Changing a minibinder against a DUF1993 protein

The target was a DUF1993 domain-containing protein from Pseudomonadota.

Target sequence: MTMSKIARRGIDQMLNALEGVLDKGEKYAKENDIDAAVVTNWRLAPDMLPLTSQVQIASEIAARGLARLARGDIPSFDDLEPSFDAYRARIADVRKIMDGLPADAIDADPDDMVDVPMGDREMTLPRIIFLQNFVLPNVYFHVTAAYLILRNIGVPLGKRDFMAMPN

Starting binder sequence: DDDFDDDEDKYRRKKKEARIKYVKNQLKKAKKRLKKLLKKLKKANKSGGSKKKKKKLRRAIRLTRRFIRQLRWQLRVVEKQ

Modelled complex:
Amino acid sequence: MTMSKIARRGIDQMLNALEGVLDKGEKYAKENDIDAAVVTNWRLAPDMLPLTSQVQIASEIAARGLARLARGDIPSFDDLEPSFDAYRARIADVRKIMDGLPADAIDADPDDMVDVPMGDREMTLPRIIFLQNFVLPNVYFHVTAAYLILRNIGVPLGKRDFMAMPN
Amino acid sequence: DDDFDDDEDKYRRKKKEARIKYVKNQLKKAKKRLKKLLKKLKKANKSGGSKKKKKKLRRAIRLTRRFIRQLRWQLRVVEKQ
């Protein structure tokens, strides 16, 4: 299994999950006369990020992480608007960016070092470790947070919605 | 470039006044929405609206009150920073 296959398959599953839980969240809000702003700004705790930020970070890490592995231009994104339409558009943009990255560039040199900005510092780690231990866990974390926010609101979600296994 | 460490610290470093203004605006909107929902429930009770519609309105009211509590907590946290 190549790095590009591991990365794309894992990230595609999580983006499918994110789209699915967001669709159910939007439907739930509409059916229950709940203001979309309640949902898009909901947090699990006062010091945790709201739904919009969870969606933003999950999608940005996916696109920027793969672009960094491909050694191409690192995409930048405007702040995500707190709406379900904006969430769908951002996820679509991320998929287009990922689809445009060459698999052979991502697969090359798994033991070579990559420099990763970390606040005031820069970490240097093997490319395979960057994918396995930073990119993928961060995507999983923020998609899980989005799922949990929506579940906490009362959206009828289960683990199957998060797993989003392909048929 | 964004780092992959503690994104929540990044968001906390935004200007305190802008964060306070945002939370106060959201609180004002949420209180207005709550009043509208309470009025709708009062009307549904008087006109004998369906059990299902009333249950949905009560759910929306509960969530809006929880949201207002979250905003008040956020305001206290931001003002202390």

All structures and changes in binding described here were predicted by computation, and none was observed in an experiment.

Against the starting binder, the first working design, the D1->S + Q70->V variant lost heavily on predicted affinity. D1, at the tip of the binder's N-terminal loop, had formed salt bridges with target R64 and R68, which serine could not make. Q70, in the second helix, had rested against target W42 and hydrogen-bonded to the backbone of R43. Valine, with no polar group, met target P46 instead, and binder Q74 lost its bond to R43. Either change could have been responsible.

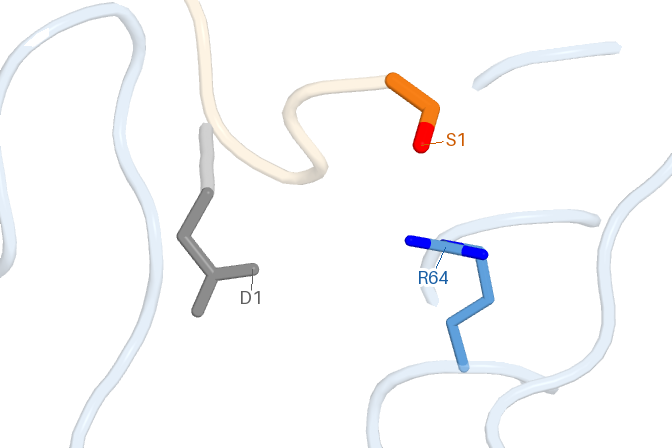
D1->S near target R64, with the old binder overlaid on the new pose and, as in all close-ups, the old side chain gray, the new one orange and target residues blue. Each close-up shows one of several predicted models, with close polar atoms joined by dashes; the text goes by what most predictions agree on, which may be fewer bonds.

In the D7->T + Y11->F variant, the modelled interaction with the target was preserved. Threonine kept the loop's contact with target L49, while phenylalanine, in the first helix, left L49 and only grazed R43. Neither the charge at 7 nor the hydroxyl at 11 seemed essential.

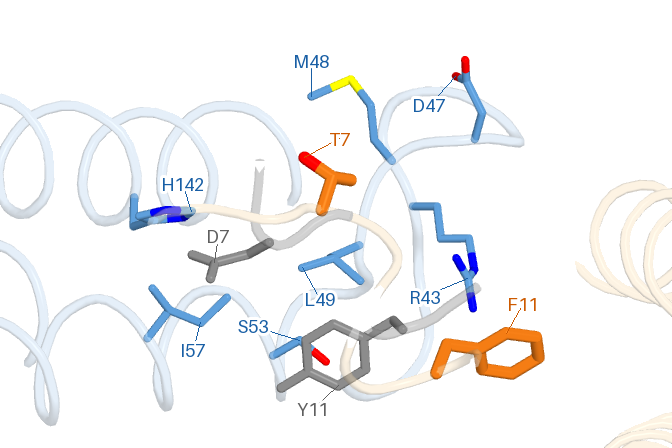
Y11->F and D7->T with target residues including R43 and L49.

The complex with the binder bearing R12->T + Q70->F was predicted to be far looser than with the working design. R12 had only brushed target D47. Phenylalanine at 70 lay against target R43, A45 and P46, but gave up W42 and the backbone hydrogen bond, and binder Q74 again lost its bond to R43. A nonpolar side chain probably suited this partly polar site poorly.

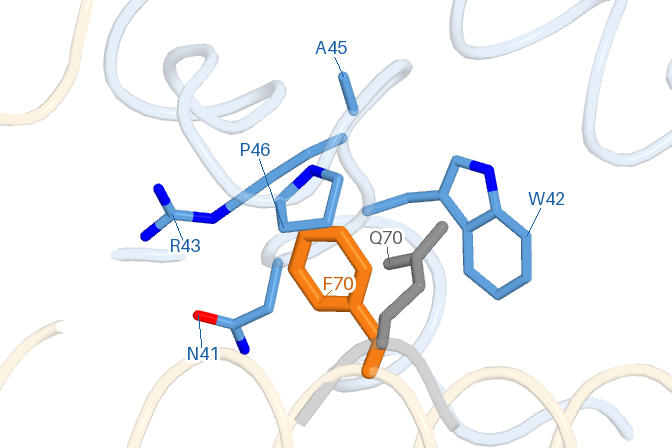
Q70->F with target N41, W42, R43, A45 and P46.

With R33->Y + F67->R, the binder was expected to bind far worse. R33, in the first helix, had held target D33 by a salt bridge and a backbone hydrogen bond. F67, in the second, had covered target V38, N41 and W42. The variant could not be placed reliably on the target, so its new contacts were unknown. Losing a charge pair and an aromatic surface together was a plausible cause.

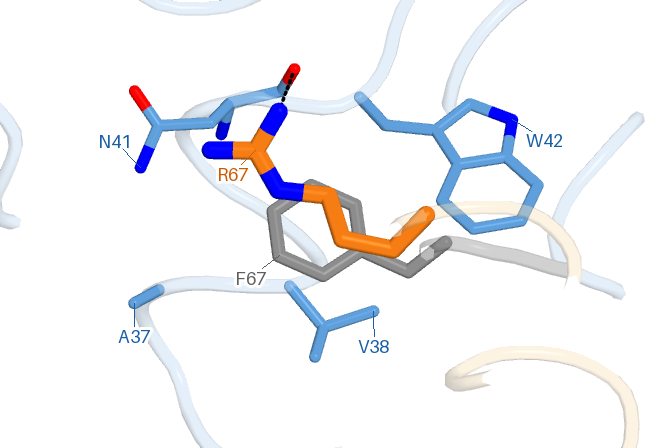
F67->R with target A37, V38, N41 and W42.

Introduced into this binder, D1->N + E8->K + Q70->K was neutral for predicted binding. Asparagine gave up the salt bridges to target R64 and R68, and position 8 lost a faint contact with D47. Lysine at 70, like glutamine a flexible chain with a hydrogen-bond donor at its end, kept both target W42 and the R43 backbone bond. In hindsight, Q70->V was the likelier cause of the first variant's loss.

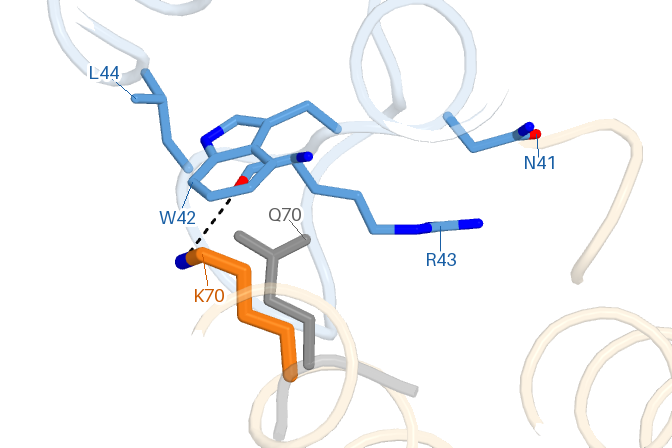
Q70->K with target N41, W42, R43 and L44.

Against the working design, the E8->R + Q26->K + Q74->L variant tied on predicted affinity. Arginine in the loop gained a salt bridge with target E60, lysine at 26 stayed at the fringe of N41, and leucine gave up the hydrogen bond from Q74 to target R43. The gain and loss may have cancelled, or neither mattered much.

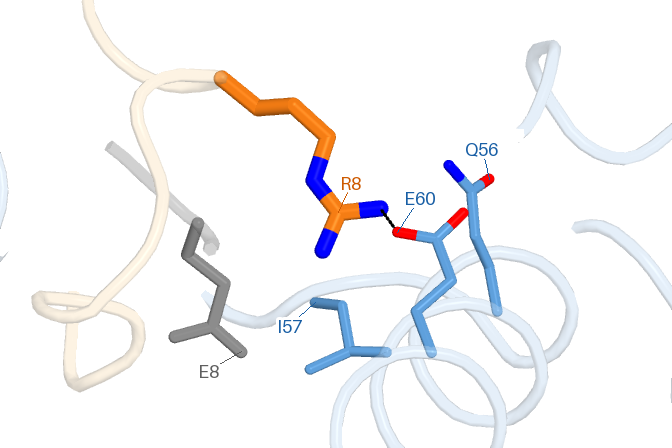
E8->R with target Q56, I57 and E60, the old binder overlaid on the new pose.

In the D6->E + F67->Y variant, the modelled interaction was strengthened. Position 6, previously without a lasting contact, now just reached target L49 and H142. Tyrosine kept an aromatic ring against target V38 and N41, added A37, and hydrogen-bonded to N41. A ring with a polar tip suited this mixed surface and probably explained the gain, although it was not tested alone. This variant became the working design.

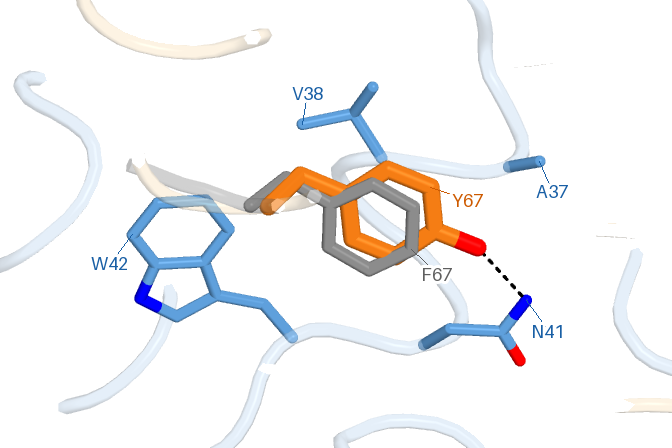
F67->Y with target A37, V38, N41 and W42.

The complex with the binder bearing L63->I + V77->Y was predicted to be tighter. In the second helix, isoleucine kept leucine's contacts with target I34, W42 and I153 and added Y28, suggesting a better fit to this hydrophobic patch. Tyrosine at 77 reached target P46 and D47, where valine had made no lasting contact. The binder also settled differently, with its R66 bonding to the backbone of target N152 and I153. Both changes were carried forward.

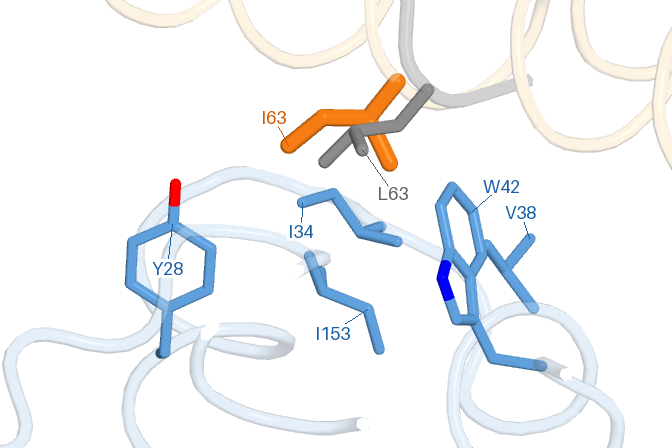
L63->I with target Y28, I34, V38, W42 and I153.

With Y11->E + Q74->T, the binder was expected to bind about as well as the working design. Position 11 had no stable contact before or after. Threonine was too short to keep the hydrogen bond from Q74 to target R43, and the binder moved somewhat. For a second time, that bond appeared dispensable.

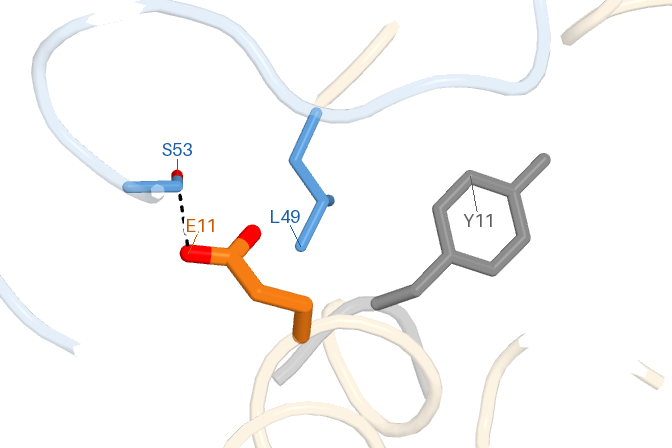
Y11->E with target L49 and S53.

D1->S + F4->N + K56->R was a neutral change for predicted binding. D1 was by now only loosely associated with the target, and serine lost contact. Asparagine gave up the hydrophobic contacts of F4 with target M118 and F134, while arginine at 56, like lysine, skimmed target E31 and N32. The loop's contacts seemed to contribute little.

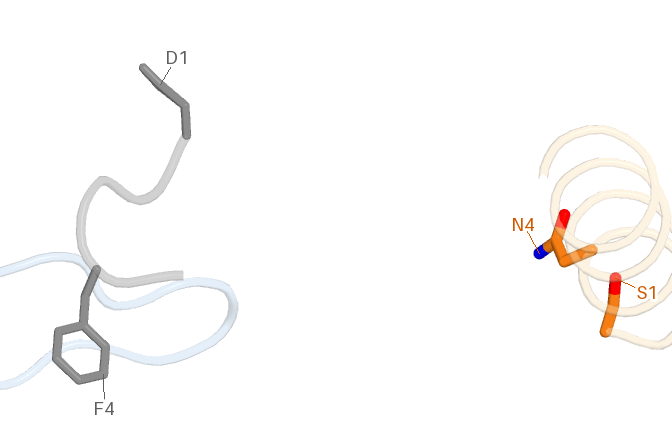
F4->N and D1->S, with the old binder overlaid on the new pose and no target residue close enough to draw.

Against the working design, the K10->Y + I63->L + Y77->Q variant lost on predicted affinity. Position 10 stayed clear of the target. Leucine at 63 no longer reached target Y28, and glutamine at 77 lost P46 and D47. The binder shifted, and its R66 lost the backbone bonds to target N152 and I153. This supported the value of I63 and Y77 as a pair, without separating them.

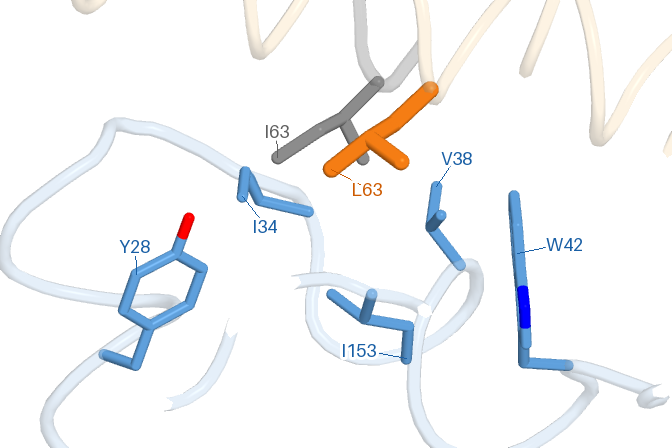
I63->L with target Y28, I34, V38, W42 and I153.

In the D2->S + K56->R variant, the modelled interaction was preserved. D2 had only brushed target R64 and P117, whereas serine nestled against P117 and M118 and hydrogen-bonded to the backbone of P117 and G119. Position 56 remained marginal. The added loop contacts brought no evident benefit.

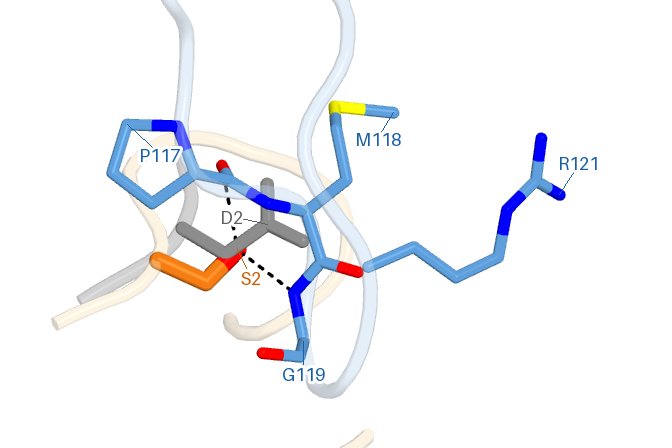
D2->S with target P117, M118, G119 and R121.

The complex with the binder bearing D5->Y + D9->P + W73->A was predicted to be tighter. Position 5 lost its contact with target M118, position 9 lost a slight one with G119, and alanine at 73 scarcely reached P46, against which tryptophan had rested. The contacts did not explain the gain. Proline may have steadied the start of the first helix, but that was conjecture. All three changes entered the working design.

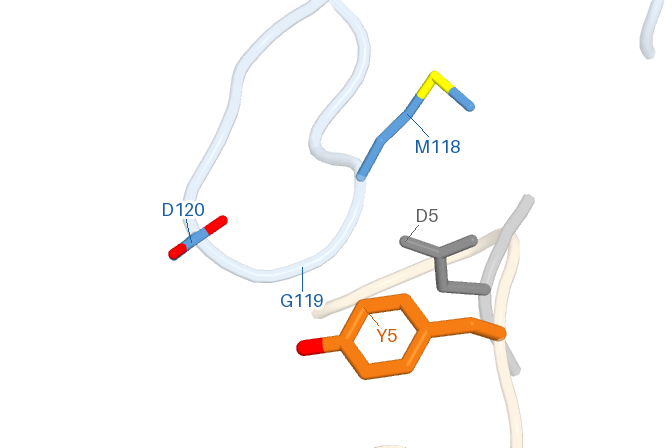
D5->Y with target M118, G119 and D120.

With L37->I + R59->K + Y67->R, the binder was expected to bind worse. Position 37 lost a faint contact with target D33. Lysine at 59 still met target N32, but lacked arginine's hydrogen bond to it and its contact with Y28. Arginine at 67 still covered target V38, N41 and W42 and bonded to the N41 backbone, yet binder Y22 and Q26 both lost their bonds to N41. The ring may have helped organize this cluster, though the blame could not be assigned to one change.

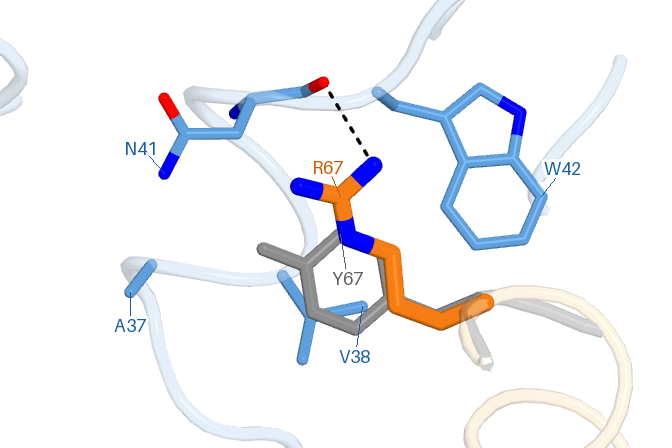
Y67->R with target A37, V38, N41 and W42.

Introduced into the working design, D1->M + D3->Y was neutral for predicted binding. Methionine made no lasting contact. Tyrosine gave up the salt bridges from D3 to target R64 and R68 and only grazed M118. Once again, charge pairs from the loop appeared expendable.

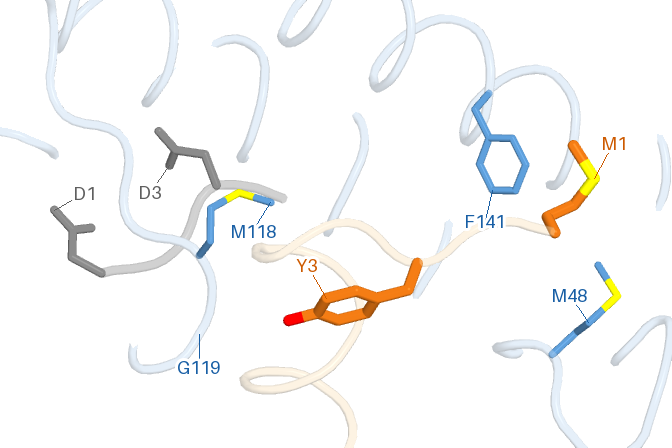
D3->Y and D1->M with target M48, M118, G119 and F141, the old binder overlaid on the new pose.

Against the working design, the Y67->L + Q70->W variant lost heavily on predicted affinity. Leucine kept target V38 and W42 but lost N41, hydrogen bond included. Tryptophan retained a bond to the target's R43 backbone, but lay against R43 and A45 instead of W42, and the binder was displaced. A donor alone was perhaps not enough at 70, with a slender shape also needed, although the loss of Y67 could have accounted for much of the drop.

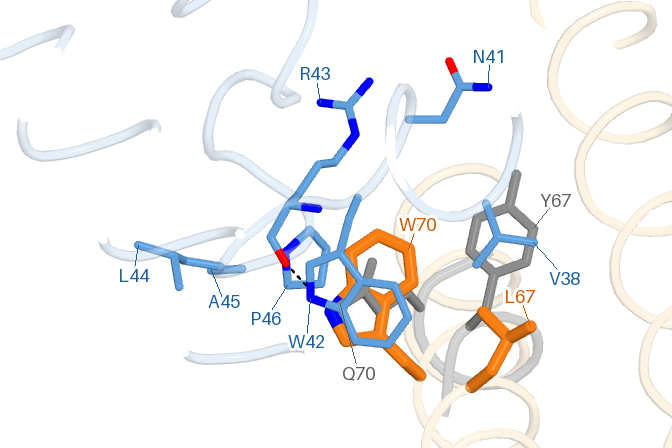
Q70->W and Y67->L with target residues including V38, N41, W42 and R43.

In the E6->Q + R33->L + I63->M variant, the modelled interaction was weakened. Position 6 lost its slight contact with target L49. Leucine at 33 still touched target D35, but could not replace arginine's salt bridges with D33 and D35 or its backbone bond to D33. Methionine at 63, like leucine earlier, missed target Y28. Both the lost charge pairing and the poorer hydrophobic fit could have contributed.

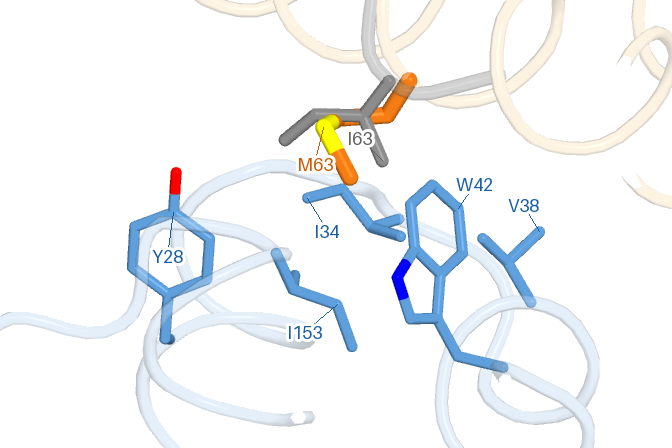
I63->M with target Y28, I34, V38, W42 and I153.

The complex with the binder bearing Y22->F + K56->R was predicted to be about as tight as with the working design. Phenylalanine in the first helix traded a hydrogen bond to target N41 for simple contact with it, so the hydroxyl seemed optional. Arginine at 56 again stayed at the edge of target E31 and N32.

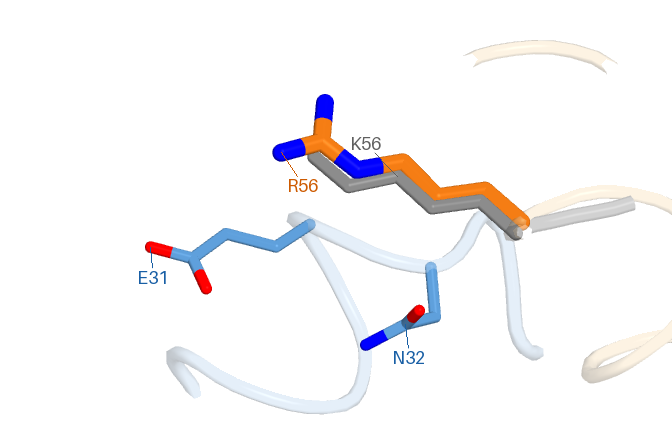
K56->R with target E31 and N32.

The best design overall carried D5->Y + D6->E + D9->P + L63->I + F67->Y + W73->A + V77->Y. It was predicted to bind far better than the starting binder, and its interface was modelled with confidence.

Final binder sequence: DDDFYEDEPKYRRKKKEARIKYVKNQLKKAKKRLKKLLKKLKKANKSGGSKKKKKKLRRAIRITRRYIRQLRAQLRYVEKQ

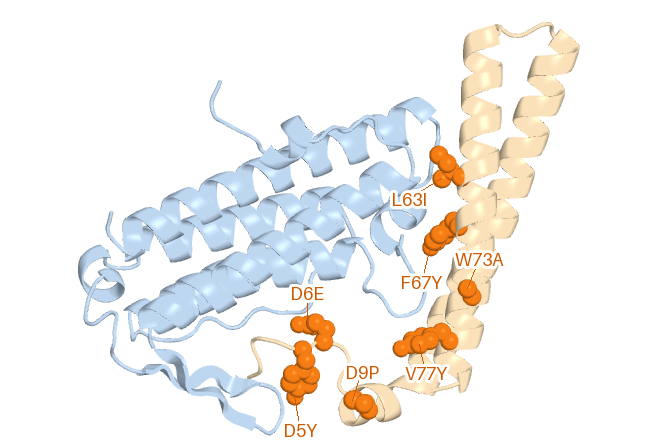
The whole final complex, with the target pale blue, the binder pale orange and the side chains that differ from the start as orange spheres.

Since changes always came in groups, the preferences at single positions remained inferences. The predictions favored an interface carried by the binder's second helix, lying across the target surface around W42. They favored isoleucine at 63 for the patch of target Y28, I34, W42 and I153, and tyrosine at 67 to cover V38 and W42 while bonding to N41. Position 70 suited a slender donor, glutamine or lysine, able to rest on target W42 and reach the R43 backbone, and 77 suited a tyrosine over P46 and D47. Around this core, the best model used binder R33 and K40 against target D33, R59 against Y28 and N32, and R66 against N152 and I153, although K40 and R66 were never varied.

The predictions went against variants with valine or an aromatic ring at 70, arginine or leucine at 67, leucine or methionine in place of I63, or an uncharged residue at 33. They were largely indifferent to binder positions 11, 56 and 74, and to gaining or losing individual contacts in the N-terminal loop.